The target was FliS, a flagellar secretion chaperone from Bacillota, possibly represented here by a single domain.

Target sequence: MAANNPYAQYQQNAILNAKPEQLVTLLYNGAVKYTKQADMALEKKDLQAAHNAMVQVQDIITYLQATLNMDYEVSEQLDSLYEYVYNQLLQANLKKDPAILAQVLKIIEELRDTWTEALTKQAGGVQAGVGEADGGTNAG

Starting 80-residue minibinder: ESELGIYVKEEDGKYKIILRDEDDPSKFITVSLESVSPEEAEQFIQLFRFMHEVGLLDIDDFPDPKRSYSFSEFLEVLAQ

Here is the predicted structure of the unmutated complex.
Amino acid sequence: MAANNPYAQYQQNAILNAKPEQLVTLLYNGAVKYTKQADMALEKKDLQAAHNAMVQVQDIITYLQATLNMDYEVSEQLDSLYEYVYNQLLQANLKKDPAILAQVLKIIEELRDTWTEALTKQAGGVQAGVGEADGGTNAG
Amino acid sequence: ESELGIYVKEEDGKYKIILRDEDDPSKFITVSLESVSPEEAEQFIQLFRFMHEVGLLDIDDFPDPKRSYSFSEFLEVLAQ
């Protein structure tokens, strides 16, 4: 925890009041992990492992997209970005194209880093739809 | 590889989520959730199930089985 962070008091409140959006960083980390696994699988010509890993990334992205809280303006931009990432993964998988995977990885890493910084500052509510949108039930 | 059982207990206005290996019931952890609504507790259950399904939550990664983890401690283990 950064001692000079002006949100240190705010972070303590978020930790004391457990919120499902605090797990979102772990979902991004998983998506990064599986995208890297897909890239390694393509390098080894293991097309089934590459396919399986890319589908796992898509599953995470779809879950994140389905749980957006659309009351925030930025959520429309995130929704479009998740859709783009999903479609790029579809293309990477169809073409077995590592260049598309590399671009997807960069986007997901930037999302993770932005989310982690935003969570420490107050923007955690963008993914809080897991617990608050549409009556508090899951999207599935 | 194992099936994950997820069980909820409410004690003194706090939720405890028990994550158990259904193939070996002696393997379980408990996560304490403070100040959550019933709706939020359900969302945590769905998230835990999803994370397990995609390989991001594995009880074997927790160093002290059978103990109760605070949410902060739980996050620290998962972030390793």

The site was a mostly helical surface. Target Leu23, Leu26 and Leu27 formed a nonpolar patch, with Ala18, Lys19 and Pro20 toward one end and Tyr34, Asp59, Ile60 and Tyr63 nearby. All structures and binding outcomes here were computed, and none was measured. Each mutant was compared with the baseline, the best design up to that point.

L75V was predicted to be neutral. Binder Leu75, in helix 2, had packed against target Leu23, whereas the shorter valine only grazed Leu23 and Leu26. Binder Met51 also lost Leu23, while binder Leu47 gained target Leu27, perhaps in compensation. The swap was not kept.

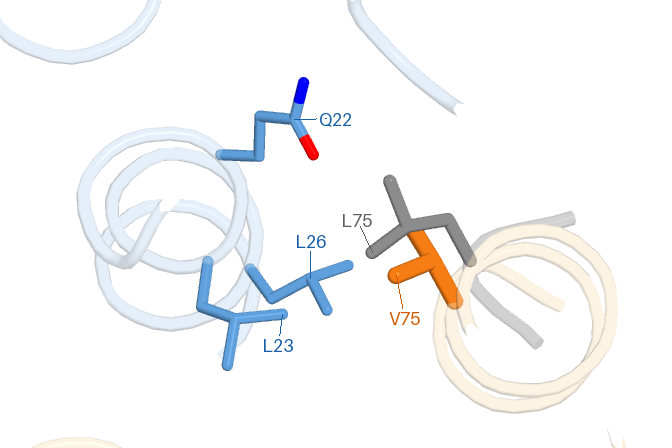
L75V near target Gln22, Leu23 and Leu26, with the old side chain gray, the new one orange and target residues blue. Only one of the repeated predictions is pictured each time, with dashes for its possible hydrogen bonds; the text counts only contacts that most of the models share.

Q43E was predicted to bind far worse. Binder Gln43, in helix 1, had rested on target Pro20 and Gly131. The binder shifted, leaving the glutamate against target Ile15 and pulling binder Phe44 off target Ala18, Pro20 and Leu23. That lost aromatic packing may explain the decline better than the added charge itself.

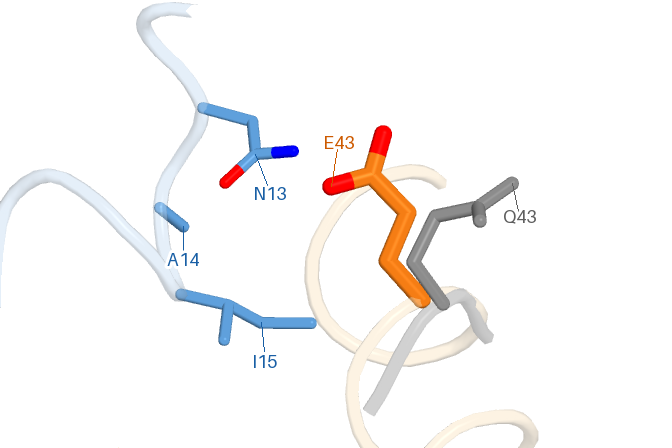
Q43E near target Asn13, Ala14 and Ile15, with the old binder laid onto the new pose.

With E34L and V36M together, the modelled interaction got weaker. Binder Leu34, in a loop, packed on target Ile15 and Leu16, where glutamate had only brushed Leu16 and Ala18. Binder Met36, however, largely gave up valine's contact with Ala18. Even with binder Leu75 gaining target Leu26, the added nonpolar contacts brought no net benefit.

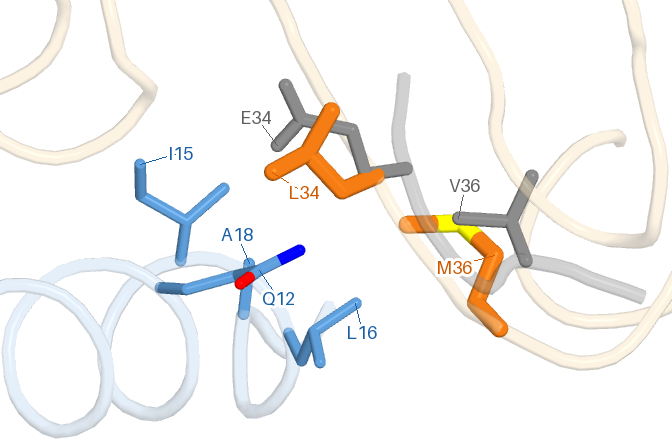
E34L and V36M near target Gln12, Ile15, Leu16 and Ala18.

The pair F50Y and F71R was predicted to be very damaging, and the complex could not be modelled reliably. Binder Phe50 had lain against target Leu27, Asp59, Ile60 and Tyr63, and binder Phe71 against Ala18, Gln22 and Leu23. Burying either a hydroxyl or a positive charge there could be costly, but the two effects were not separated.

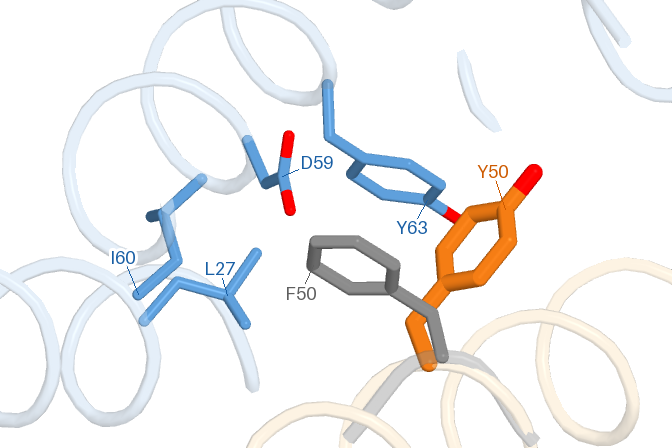
F50Y laid onto the earlier design's pose, near target Leu27, Asp59, Ile60 and Tyr63.

For L78F, the predicted effect was strongly negative. Binder Leu78, in helix 2, had packed on target Leu26, and the mutant had no dependable placement. Phenylalanine is also hydrophobic, so its larger, flat ring may simply have fitted poorly.

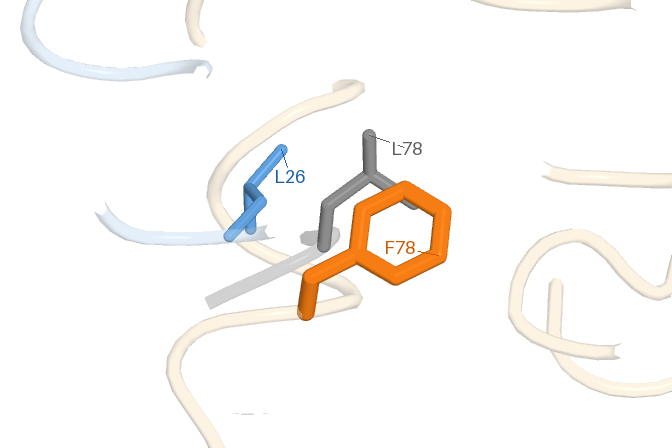
L78F beside target Leu26.

Combining L56I and L78Q was predicted to be highly deleterious, leaving the binding geometry uncertain. Binder Leu56 had reached from a loop to target Leu27, Gly30 and Tyr34. Isoleucine moved a branch closer to the backbone, while glutamine put a polar group where Leu78 had met target Leu26. Either could have spoiled the fit.

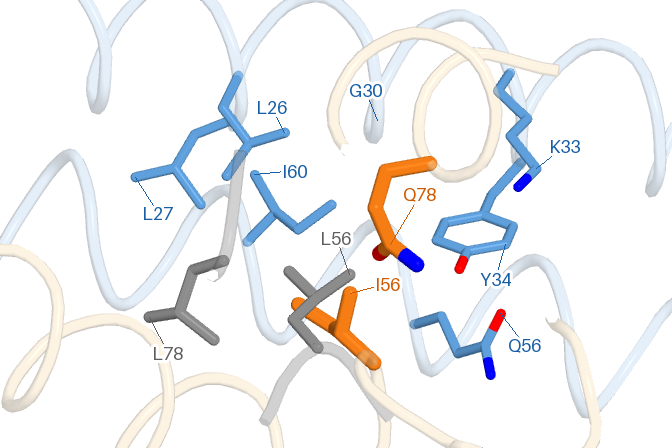
L56I and L78Q near target Leu26, Leu27, Gly30, Lys33, Tyr34, Gln56 and Ile60.

The Q43H mutant was predicted to bind worse. Histidine barely reached target Pro20 and lost glutamine's contact with Gly131. A rigid ring may have followed this edge of the site less easily than a flexible side chain.

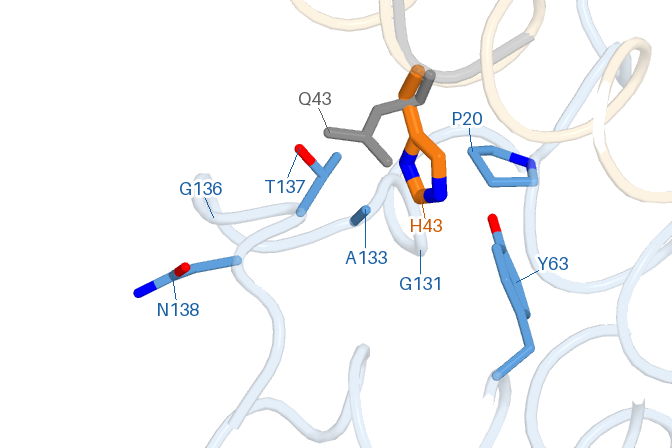
Q43H near target Pro20, Tyr63, Gly131, Ala133, Gly136, Thr137 and Asn138.

L56K made the modelled interaction much weaker, and no trustworthy arrangement emerged. A charged amine probably suited the surface of target Leu27, Gly30 and Tyr34 poorly, especially with target Lys33 nearby. This single swap showed how sensitive binder position 56 was.

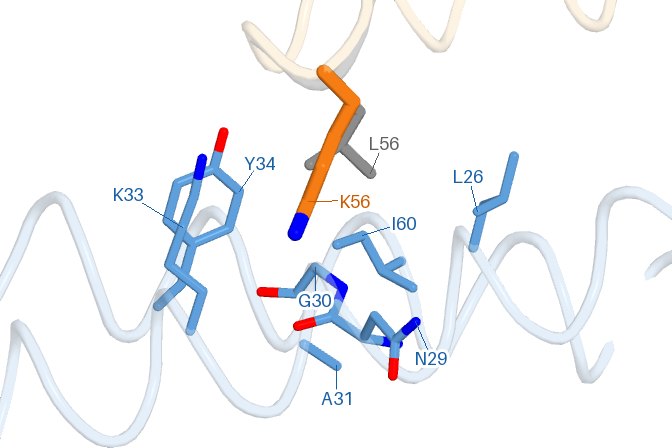
L56K laid onto the earlier design's pose, near target Leu26, Asn29, Gly30, Ala31, Lys33, Tyr34 and Ile60.

V54I with S72L was predicted to bind much worse, with no convincing docking. Binder Val54, in helix 1, had made a backbone hydrogen bond to target Tyr34, and binder Ser72 had just touched target Ile15. Isoleucine retains the backbone groups, so crowding by one or both larger side chains was a plausible cause.

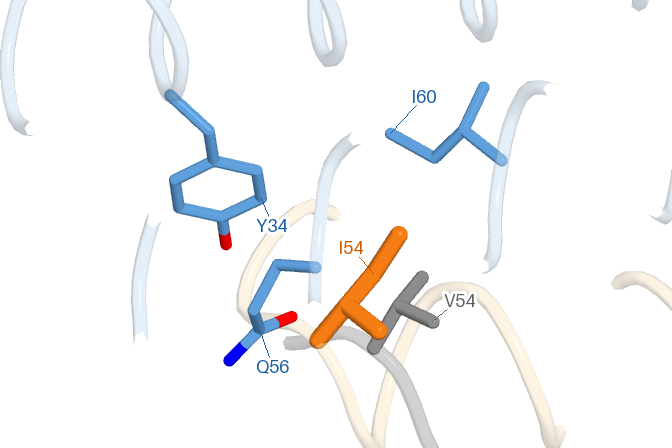
V54I near target Tyr34, Gln56 and Ile60.

The predicted effect of V36P was sharply negative. Binder Val36 had packed on target Ala18, but proline held no consistent contact. Proline restricts the backbone and removes its amide hydrogen, which may have reshaped the loop.

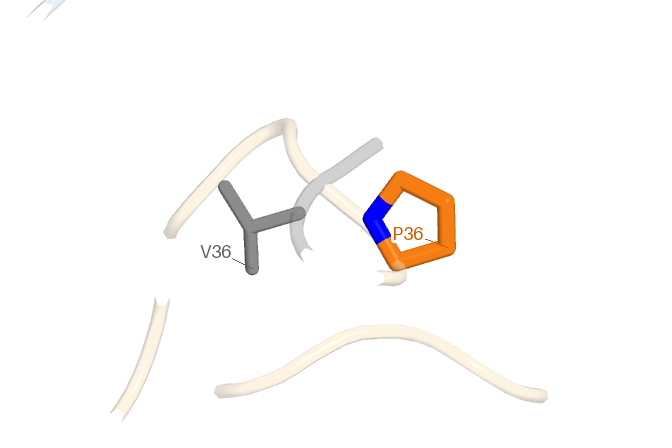
V36P with the old binder laid onto the new pose and no target residue close enough to draw.

K14I was predicted to be beneficial. Neither lysine nor isoleucine at this position in binder strand 2 touched the target consistently, although binder Glu40 gained packing on target Pro20. Isoleucine generally favors strands and might have steadied the fold, but the contacts did not explain the gain. This mutant became the baseline, and K14I was carried forward.

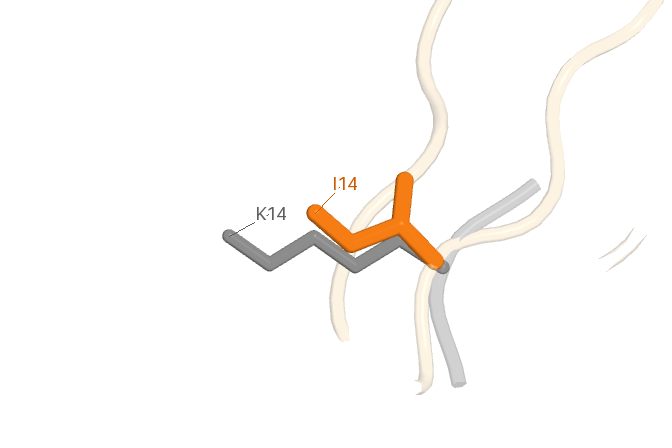
K14I, with no target residue close enough to draw.

Together, F50W and S72I were predicted to be severely damaging, and the binder's placement became unreliable. Tryptophan may have been too large for Phe50's space among target Leu27, Asp59, Ile60 and Tyr63. Isoleucine also added bulk where binder Ser72 had skimmed target Ile15, so neither swap could be singled out.

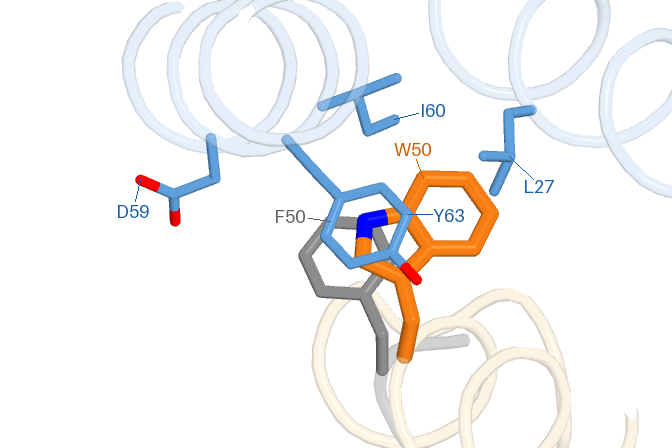
F50W laid onto the earlier design's pose, near target Leu27, Asp59, Ile60 and Tyr63.

With S35E and L78V, the modelled interaction weakened greatly, and no credible complex formed. Binder Ser35, in a loop, had made only glancing contact with target Asn17. Valine may have been too short to replace Leu78 against target Leu26, though the new charge could also have contributed.

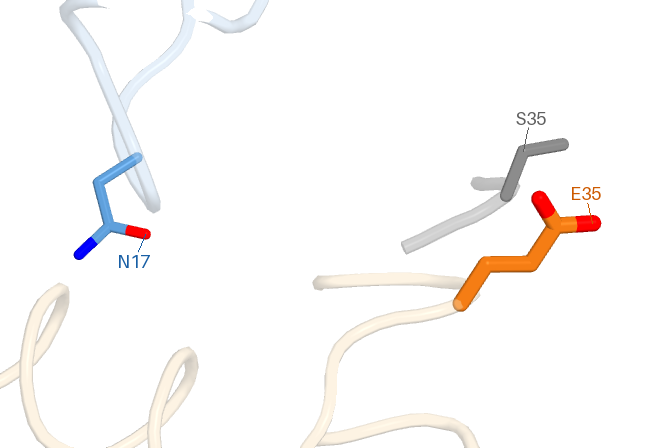
S35E beside target Asn17.

L56K combined with L75W was predicted to bind far worse, again without a dependable geometry. Binder Leu75 had only grazed target Leu23 and Leu26 in this baseline. Losing Leu56's nonpolar packing had already been enough to cause a large predicted decline, so little could be learned about the tryptophan.

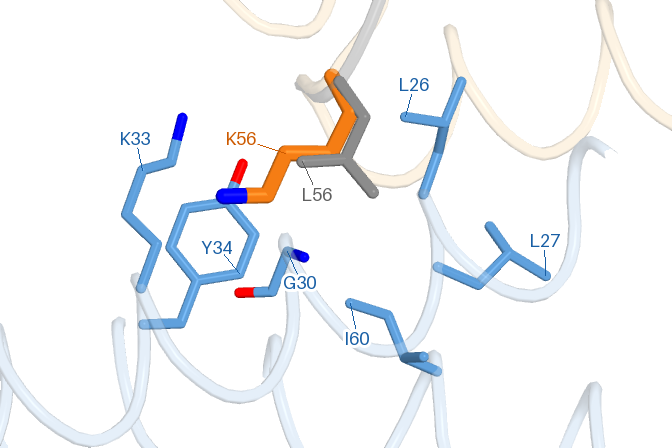
L56K laid onto the earlier design's pose, near target Leu26, Leu27, Gly30, Lys33, Tyr34 and Ile60.

L47T with A79S was predicted to be advantageous. Binder Leu47, in helix 1, had packed on target Pro20, Leu23 and Tyr63. Threonine gave up Pro20, kept Leu23 and formed a hydrogen bond to Tyr63, a sensible use of a side chain with both a methyl and a hydroxyl. Binder Ser79, like alanine, only brushed target Leu26, while binder Leu75 now packed on it. The hydrogen bond was a plausible source of the gain, but neither swap was tested alone. Both joined the baseline.

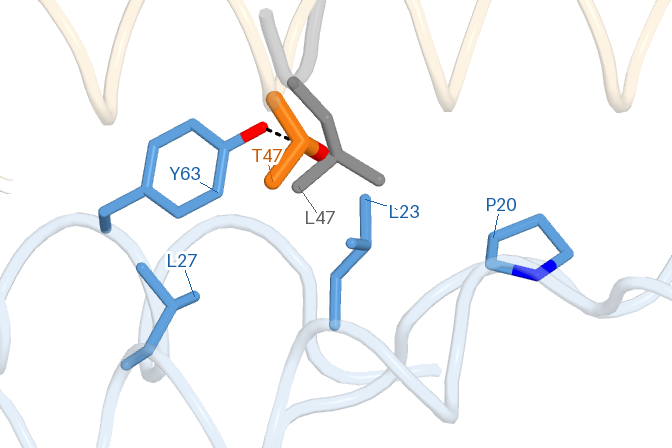
L47T near target Pro20, Leu23, Leu27 and Tyr63.

Q43E, now on the updated baseline, was predicted to be tolerated, with essentially no change. Glutamate packed on target Pro20 just as glutamine had. The earlier penalty therefore seemed to depend on the surrounding design and its shift in position. The swap was not kept.

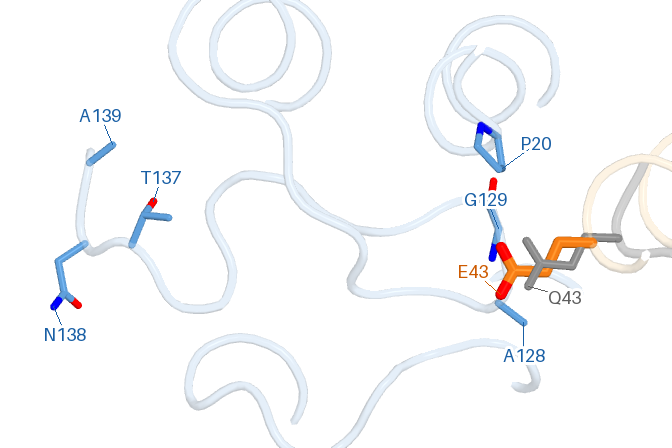
Q43E near target Pro20, Ala128, Gly129, Thr137, Asn138 and Ala139.

The best design carried K14I, L47T and A79S. It was predicted to bind far better than the start, with a confidently modelled interface.

Final sequence: ESELGIYVKEEDGIYKIILRDEDDPSKFITVSLESVSPEEAEQFIQTFRFMHEVGLLDIDDFPDPKRSYSFSEFLEVLSQ

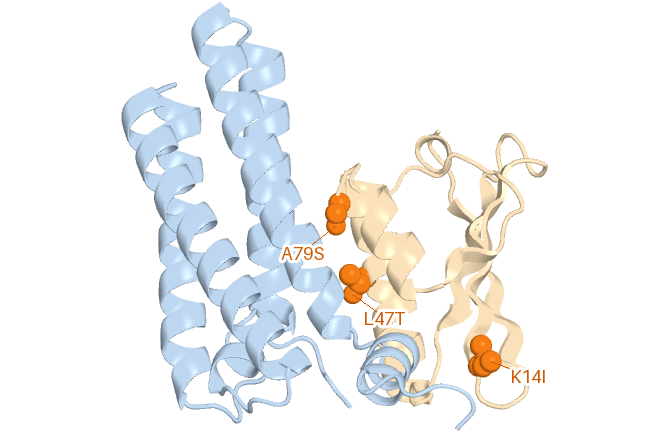
The final complex, with the target pale blue, the binder pale orange and side chains that differ from the start as orange spheres.

The predictions favored close nonpolar coverage of the target's leucine patch. Binder Phe44, Phe48 and Phe71 covered Leu23; binder Met51, Leu75 and Leu78 covered Leu26; and binder Phe50 and Leu56 covered Leu27. Binder Val36 added a small contact on target Ala18. Polar contacts bordered this core: binder Glu40 formed a salt bridge with target Lys19, binder Thr47 hydrogen-bonded to target Tyr63, and binder Val54 and Gly55 made backbone hydrogen bonds to target Tyr34, with Val54 also reaching target Gln56.

On the binder, the predictions favored leucine at 56 and 78, valine at 36 and glutamine at 43, with isoleucine at 14 away from the interface. Paired swaps gave less direct support for phenylalanine at 50 and 71, threonine at 47 and a small residue at 72. The clearest things to avoid were lysine at 56, phenylalanine at 78 and proline at 36.